Target sequence, a Verrucomicrobiota DUF697 domain-containing protein (possibly a single domain): MLVNPVDATAIATCAASRKVIVQHSVLVAGASLIRIPLADSLTVTAVQLAMFRALARLHRRPEDDRELSAVLASIGGGMLSFLIGRSGPALAFKTAALAIPVVGPLVRYGAGPALMAGYTWVLGEAFRRHFAAGGSTRDFTVKRFREIARDLMPQGSLG

Starting sequence of the 63-residue minibinder: SKKEKKRKALEEALEYVDFFKRINRQMYKEAGGNKEVVEAIYKRFMKALEAVEKEFKKELDKL

Predicted starting complex, target first:
Amino acid sequence: MLVNPVDATAIATCAASRKVIVQHSVLVAGASLIRIPLADSLTVTAVQLAMFRALARLHRRPEDDRELSAVLASIGGGMLSFLIGRSGPALAFKTAALAIPVVGPLVRYGAGPALMAGYTWVLGEAFRRHFAAGGSTRDFTVKRFREIARDLMPQGSLG
Amino acid sequence: SKKEKKRKALEEALEYVDFFKRINRQMYKEAGGNKEVVEAIYKRFMKALEAVEKEFKKELDKL
């Protein structure tokens, strides 16, 4: 029995989107390893924007750089809030890392890149799920991102 | 107490590390391309996250 054409298109779009997400997350990983300081935000931001553009294209949404950049900047502006204020585990991680001298180098030279690559994956998957649910680029707010990110993880992992 | 707050903070920090260990594992499972390069990046990242995890557990054990 052949799959319904609409279902086949959705499956193909999901598969292509997940490939895009992983490819850009791995690229962030590589970029982060070249310059280990977490502050190389221009390179990471450029890769994340390219990821969002590819996802918008795959989901038949406008590839408007201003709109996509504004969405990424909005979530990126809330990224500190996600890491500190609204995510207990993220704040706890930062606090604990600052309190233990040996952890700073471990984060700078290894764990930080891993966290940024993982965050890029979460960004991409949240954006994909938002589009798959019929959402628009403008509707992809920090609140929407947090809702989807919470659903991505087993309940105990995010606290 | 201050010890209880520190214990909870370390436990939450370990949850954060565990979350990203699982995300990095998922990324690796879904990655295509040159498997030797992808695997090397994954192993490096997991080793780094495990090292941080170990230091958090050491500090937790002091409480």

The starting binder laid two helices across a largely nonpolar site, including target Phe93, Val103, Ala114, Leu115 and Trp121, with a salt bridge from binder Glu30 to target Arg18. All structures and binding outcomes here are predictions, with no experimental measurements behind them. Each mutant was compared with the baseline, the best design up to that point.

## Mutant 1: A31S and F56L

The predicted outcome of A31S with F56L was a large loss, with no reliable binding pose. Binder Ala31, in a loop, had only grazed target Val22, whereas Phe56 in helix 2 had nestled against target Phe93, Ala96, Ala97, Ile100 and Val103. Leucine may have underfilled that patch, although neither substitution was tested alone.

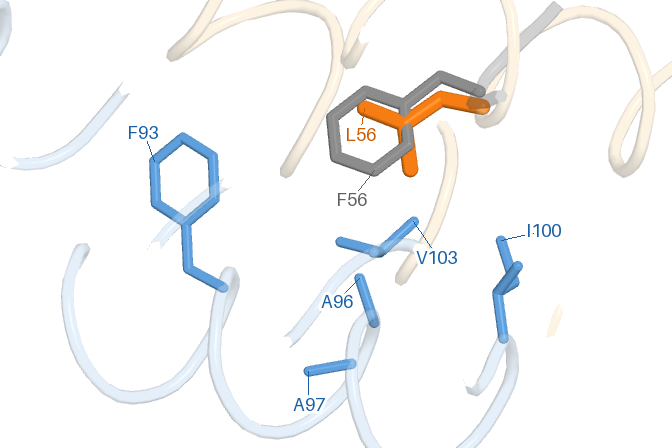
F56L near target Phe93, Ile100 and Val103, with the old side chain gray, the new one orange and target residues blue. Here and below, any dashes link polar atoms that lie close in one sampled model; the discussion ignores those that don't recur across predictions.

## Mutant 2: A13G and E55D

After A13G and E55D, the binder was expected to bind more loosely, and its placement became uncertain. Ala13 in helix 1 had touched target Ala92 and Phe93, and Glu55 in helix 2 had touched target Val102 and Val103. Both replacements were shorter and less favorable to helices, so either could have contributed.

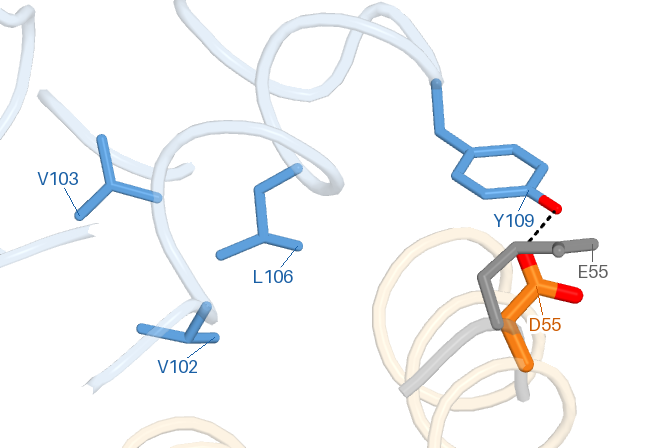
E55D beside target Val102, Val103, Leu106 and Tyr109.

## Mutant 3: F45L and F56Y

With F45L and F56Y, the binder was predicted to outperform the baseline. In helix 2, Leu45 kept phenylalanine's contacts with target Ala29, Pro113 and Ala114 but lost Leu33. Tyr56 left the target's Phe93 patch to lie against Val102 and Pro105, hydrogen bonding to the Val102 backbone.

The pose shifted: binder Ala13 moved to target Val102, Lys6 reached target Pro101, and Ala51 met target Tyr109. The added hydroxyl plausibly favored this arrangement, but the gain belonged to the pair, which entered the baseline.

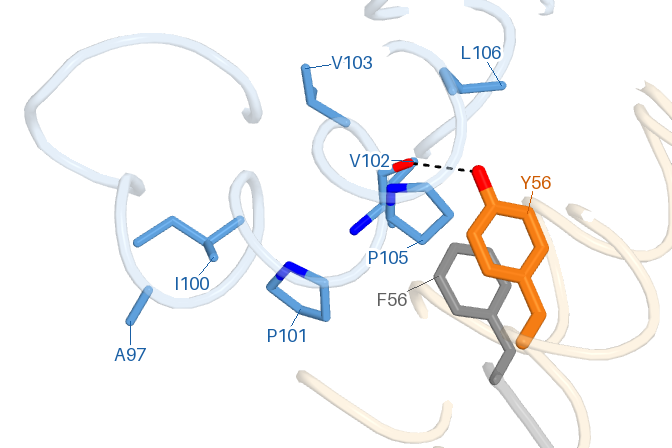
F56Y with target Pro101, Val102, Val103 and Pro105.

## Mutant 4: K6L and Y56F

K6L with Y56F left the modelled hold on the target looser. In helix 1, residue 6 traded target Pro101 for Ala99. Phe56 lacked the hydrogen bond and returned to the target's Phe93 patch as the pose shifted. This supported a role for the tyrosine hydroxyl in positioning the binder, though K6L may also have mattered.

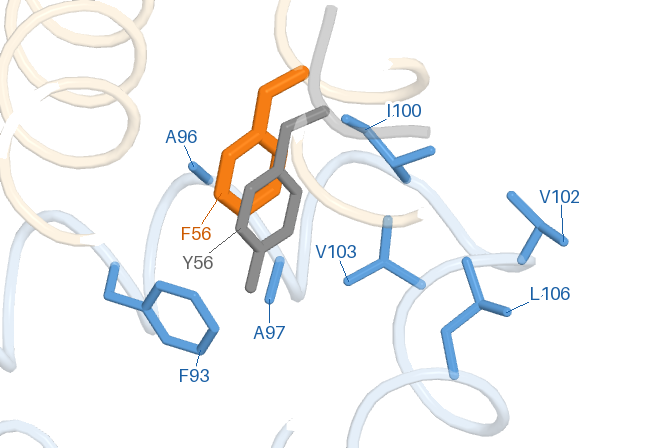
Y56F among target Phe93, Ala96, Ala97, Ile100 and Val103.

## Mutant 5: A51E and E55K

The computed outcome of A51E with E55K was essentially no change. Binder residue 51 lost steady contact with target Tyr109. Lys55 still touched Tyr109 but gave up target Pro105 and the salt bridge to Arg108. New contacts in a shifted pose, including binder Phe20 with target Leu106, may have compensated. The baseline was retained.

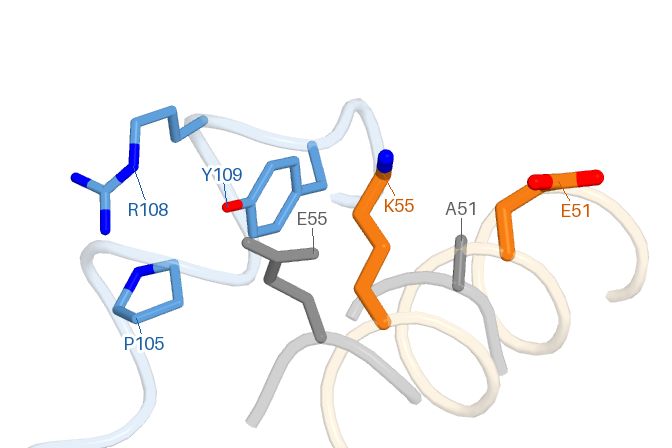
E55K and A51E near target Pro105, Arg108 and Tyr109.

## Mutant 6: V52I

After V52I, the binder was predicted to bind less tightly. Val52 in helix 2 had fitted against target Pro105, Leu106 and Tyr109, whereas isoleucine touched Tyr109 and Ala111. The pose moved, separating binder Lys6 from target Pro101 and Glu55 from target Pro105. The extra carbon apparently crowded a snug site.

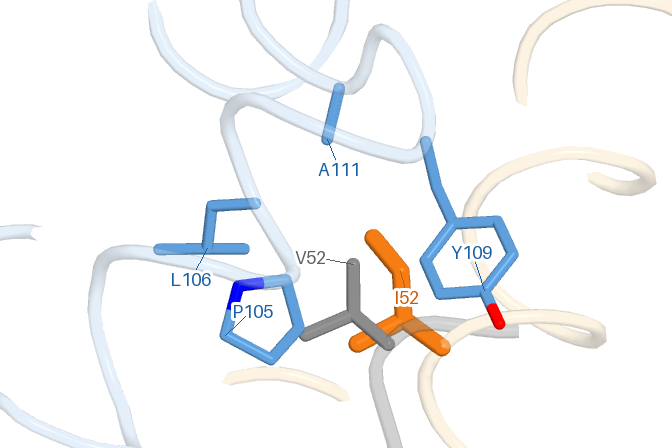
V52I beside target Pro105, Leu106, Tyr109 and Ala111.

## Mutant 7: L45Y

The L45Y mutant fell far below the baseline in predicted binding. Tyrosine preserved leucine's contacts with target Ala29, Pro113 and Ala114 and added a hydrogen bond to the Ala29 backbone. These contacts did not explain the loss, though confining a bulky, polar-tipped ring here may have been costly.

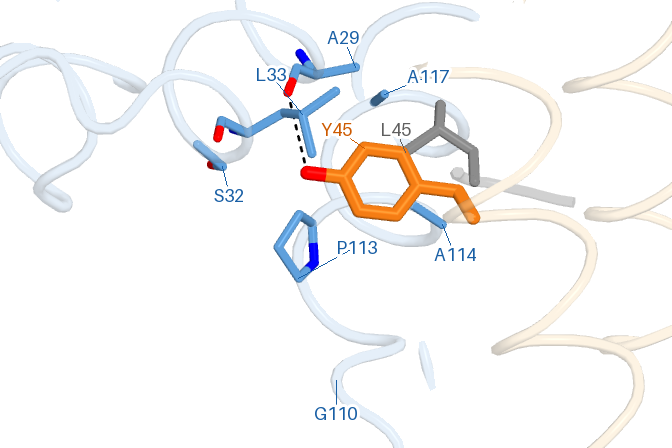
L45Y near target Ala29, Leu33, Pro113 and Ala114.

## Mutant 8: A13G and L45N

A13G with L45N left the computed grip about as it was. Binder Gly13 lost target Val102, and Asn45 retained only target Ala114. Neither the Ala13 methyl group nor a fully nonpolar residue 45 appeared essential in this pose. The pair was not carried forward.

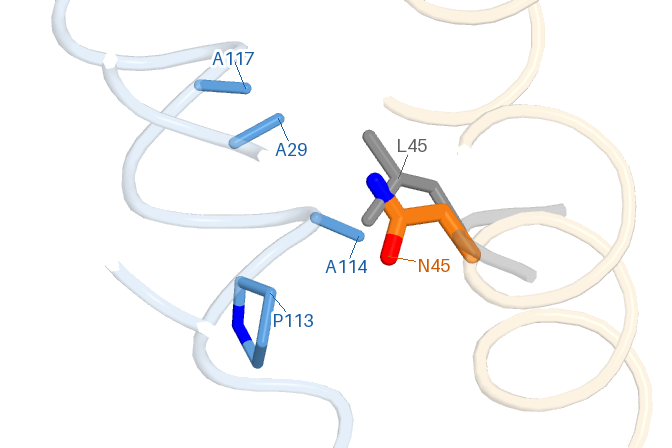
L45N with target Ala29, Pro113, Ala114 and Ala117.

## Mutant 9: E59Q

The predicted outcome of E59Q was an improvement. Near the end of helix 2, glutamate had made no steady target contact, while glutamine brushed target Pro101 and Pro105. Binder Met27 gained target Val22, and Glu55 lost its salt bridge to target Arg108. A neutral amide was probably easier to accommodate beside prolines than a charge. Gln59 joined the baseline.

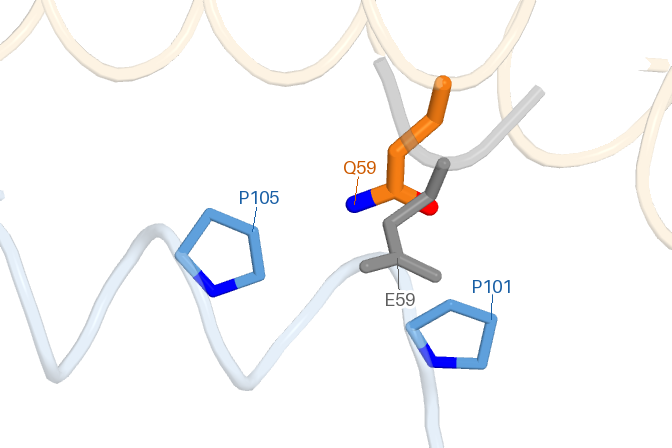
E59Q beside target Pro101 and Pro105.

## Mutant 10: F19M and L45S

After F19M and L45S, the binder was expected to bind far more weakly and had no dependable pose. Phe19 in helix 1 had contacted target Trp121, Val122, Leu152, Met153 and Pro154, while Leu45 had covered target Leu33, Pro113 and Ala114. Given the earlier tolerance of Asn45, losing the ring was the likelier cause, though this was not isolated.

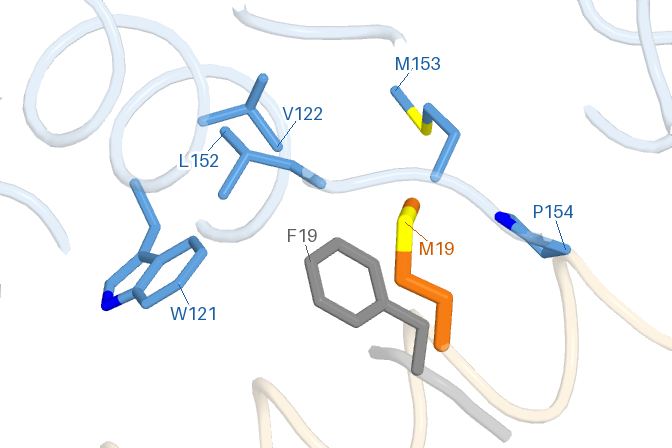
F19M among target Trp121, Val122, Leu152, Met153 and Pro154.

## Mutant 11: F19R and A48V

With F19R and A48V, the binder was modelled as greatly underperforming the baseline and could not be placed reliably. Arginine brought a charge to the residue facing the target's nonpolar Trp121 and Met153. Valine added bulk in helix 2 where Ala48 had met target Ala111. Either could have disrupted the fit.

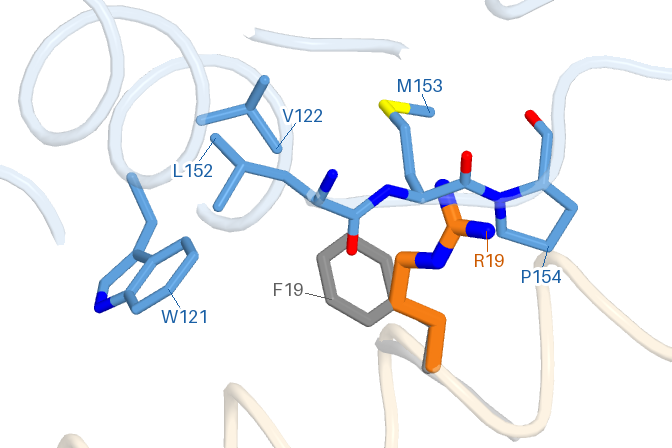
F19R, laid onto the earlier design's pose, near target Trp121, Val122, Leu152, Met153 and Pro154.

## Mutant 12: L10S and I23A

L10S with I23A left the predicted hold much looser, with no well-defined complex. In helix 1, Leu10 had only skimmed target Val102, but Ile23 had rested on target Gly118 and Trp121. Alanine may have left a gap over the glycine, while serine may have destabilized the binder itself.

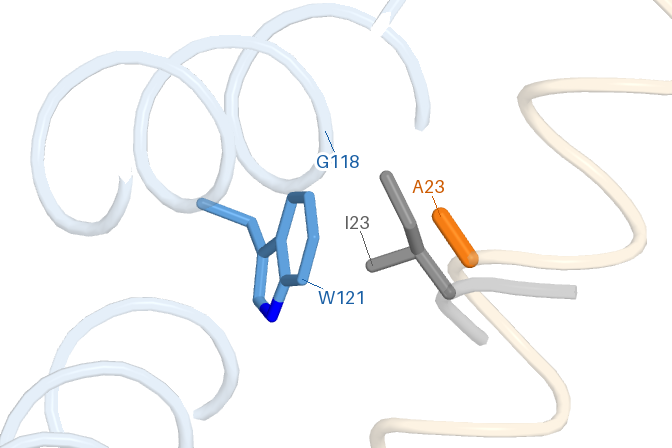
I23A opposite target Gly118 and Trp121.

## Mutant 13: A13S and V52Q

The computed outcome of A13S with V52Q was a large loss, and the pose was unresolved. Both put polar groups at nonpolar contacts: binder residue 13 had faced target Val102, and residue 52 target Pro105, Leu106 and Tyr109. Because Gly13 had been tolerated in mutant 8 and Ile52 alone had been unfavorable, Gln52 was the stronger suspect.

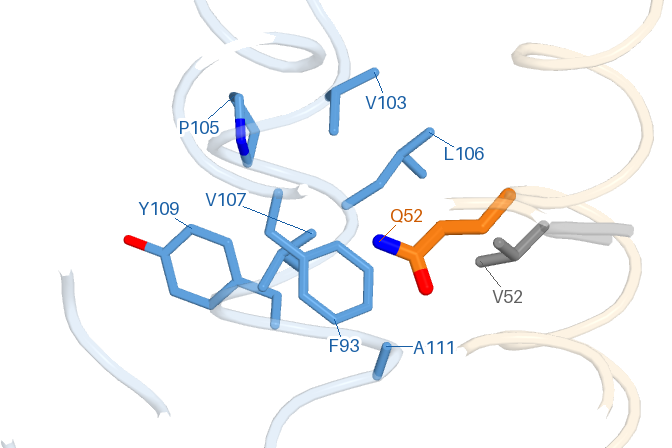
V52Q near target Pro105, Leu106, Tyr109 and Ala111.

## Mutant 14: K5E and Q26I

After K5E and Q26I, the binder was predicted to bind more tightly. In helix 1, Glu5 reached target Leu98, where lysine had made no steady contact. Residue 26 still lightly touched target Trp121 but exchanged Arg18 for Val22, which binder Met27 lost. Isoleucine may have suited these nonpolar neighbors, although the small contact changes left the gain unassigned. Both substitutions were carried forward.

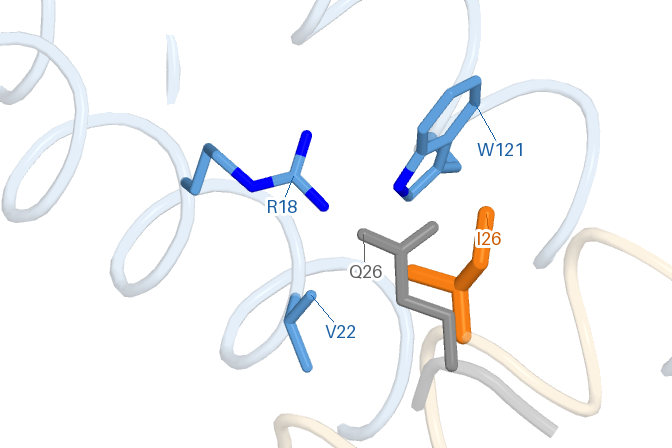
Q26I with target Arg18, Val22 and Trp121.

## Mutant 15: R44K

The R44K mutant performed like the baseline in the predictions and was not adopted. Both residues lay against target Leu33 from helix 2, suggesting that a long aliphatic stem sufficed, whichever basic group ended it.

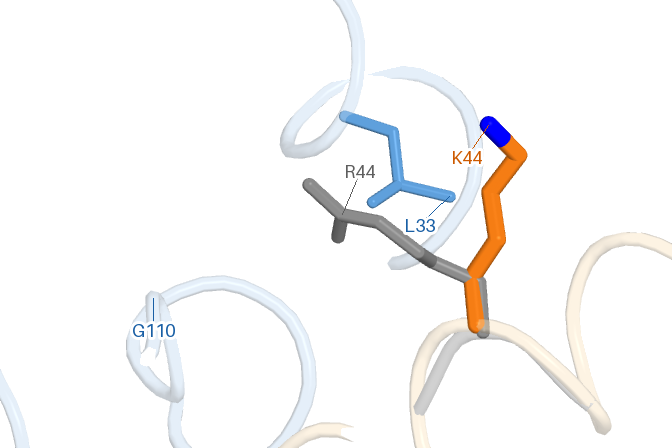
R44K beside target Leu33 and Gly110.

## Mutant 16: A51E

A51E left the expected hold about the same. Binder Glu51 touched target Tyr109 as alanine had, presumably with its charge toward solvent. Together with mutant 5, this suggested a permissive position. Ala51 was retained.

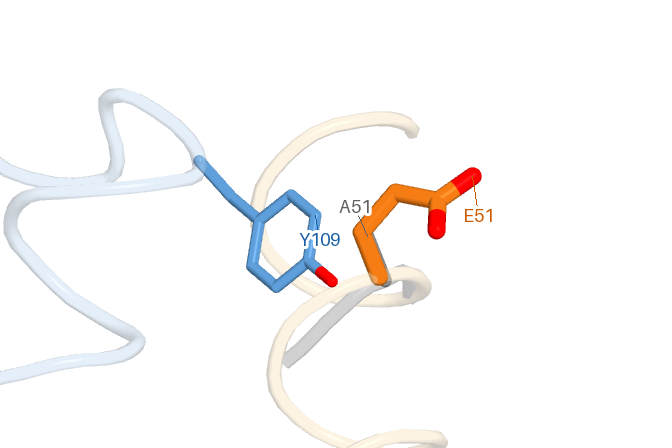
A51E next to target Tyr109.

## Mutant 17: E5Q

The modelled outcome of E5Q was no appreciable change. The binder's contact with target Leu98 became slight. A negative charge at residue 5 therefore seemed unnecessary for the gain in mutant 14. Glu5 stayed in the baseline.

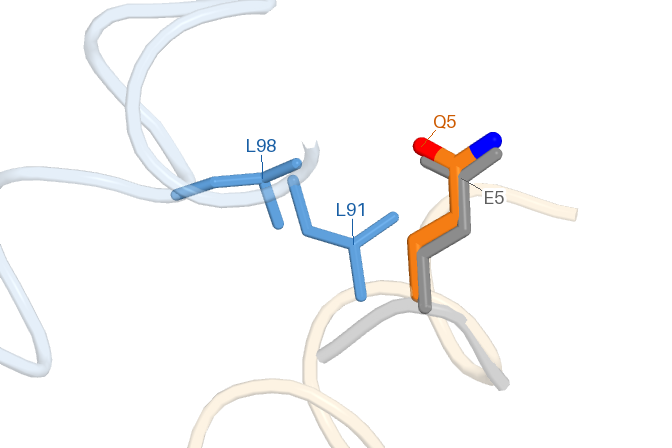
E5Q near target Leu91 and Leu98.

## Mutant 18: I23Q

After I23Q, the binder was expected to bind more loosely. Glutamine still contacted target Gly118 and Trp121, and binder Tyr16 gained target Pro101. However, binder Lys6, Ala13 and Phe19 lost target Pro101, Val102 and Leu152, respectively. A polar amide probably seated helix 1 less well than isoleucine, which was retained.

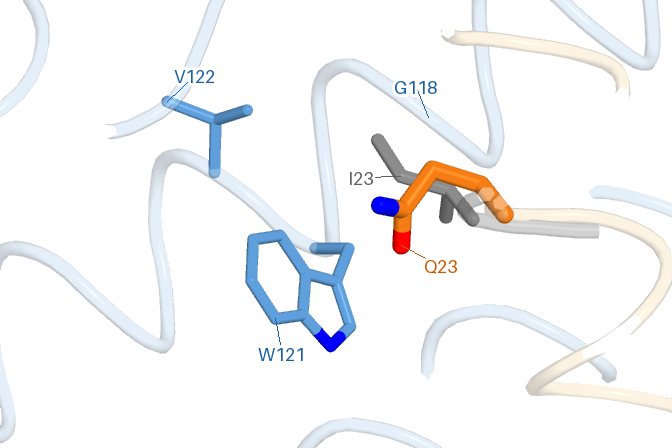
I23Q against target Gly118, Trp121 and Val122.

## Final design and target preferences

The best design was mutant 14, carrying K5E, Q26I, F45L, F56Y and E59Q. Its predicted binding was far better than that of the starting design, with a confidently modelled interface.

Final sequence: SKKEEKRKALEEALEYVDFFKRINRIMYKEAGGNKEVVEAIYKRLMKALEAVEKEYKKQLDKL

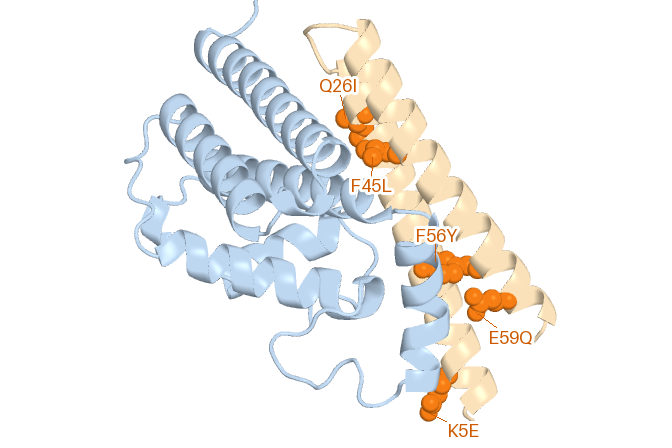
The final complex, with the target pale blue, the binder pale orange and side chains differing from the start as orange spheres.

The predictions favored a nonpolar core with polar groups reaching the target backbone. On binder helix 1, they favored aromatic Phe19 against target Val122 and Leu152 to Pro154, and aliphatic Ile23 over target Gly118 and Trp121. On helix 2, they favored compact Val52 against target Pro105, Leu106 and Tyr109, with Leu45 by target Leu33, Pro113 and Ala114. In the final model, binder Tyr56 and neutral Gln59 hydrogen bonded to the backbones of target Val102 and Pro101, respectively, and Glu30 kept its salt bridge to target Arg18. The evidence for Phe19 and Tyr56 came only from paired substitutions.

Binder positions 5, 44 and 51 tolerated the alternatives tried on the later baseline. The predictions argued most directly against tyrosine at 45, extra bulk at 52, a polar amide at 23 and glutamate at 59. Paired substitutions also cautioned against removing the ring at 19, shrinking residue 23 or making residue 52 polar.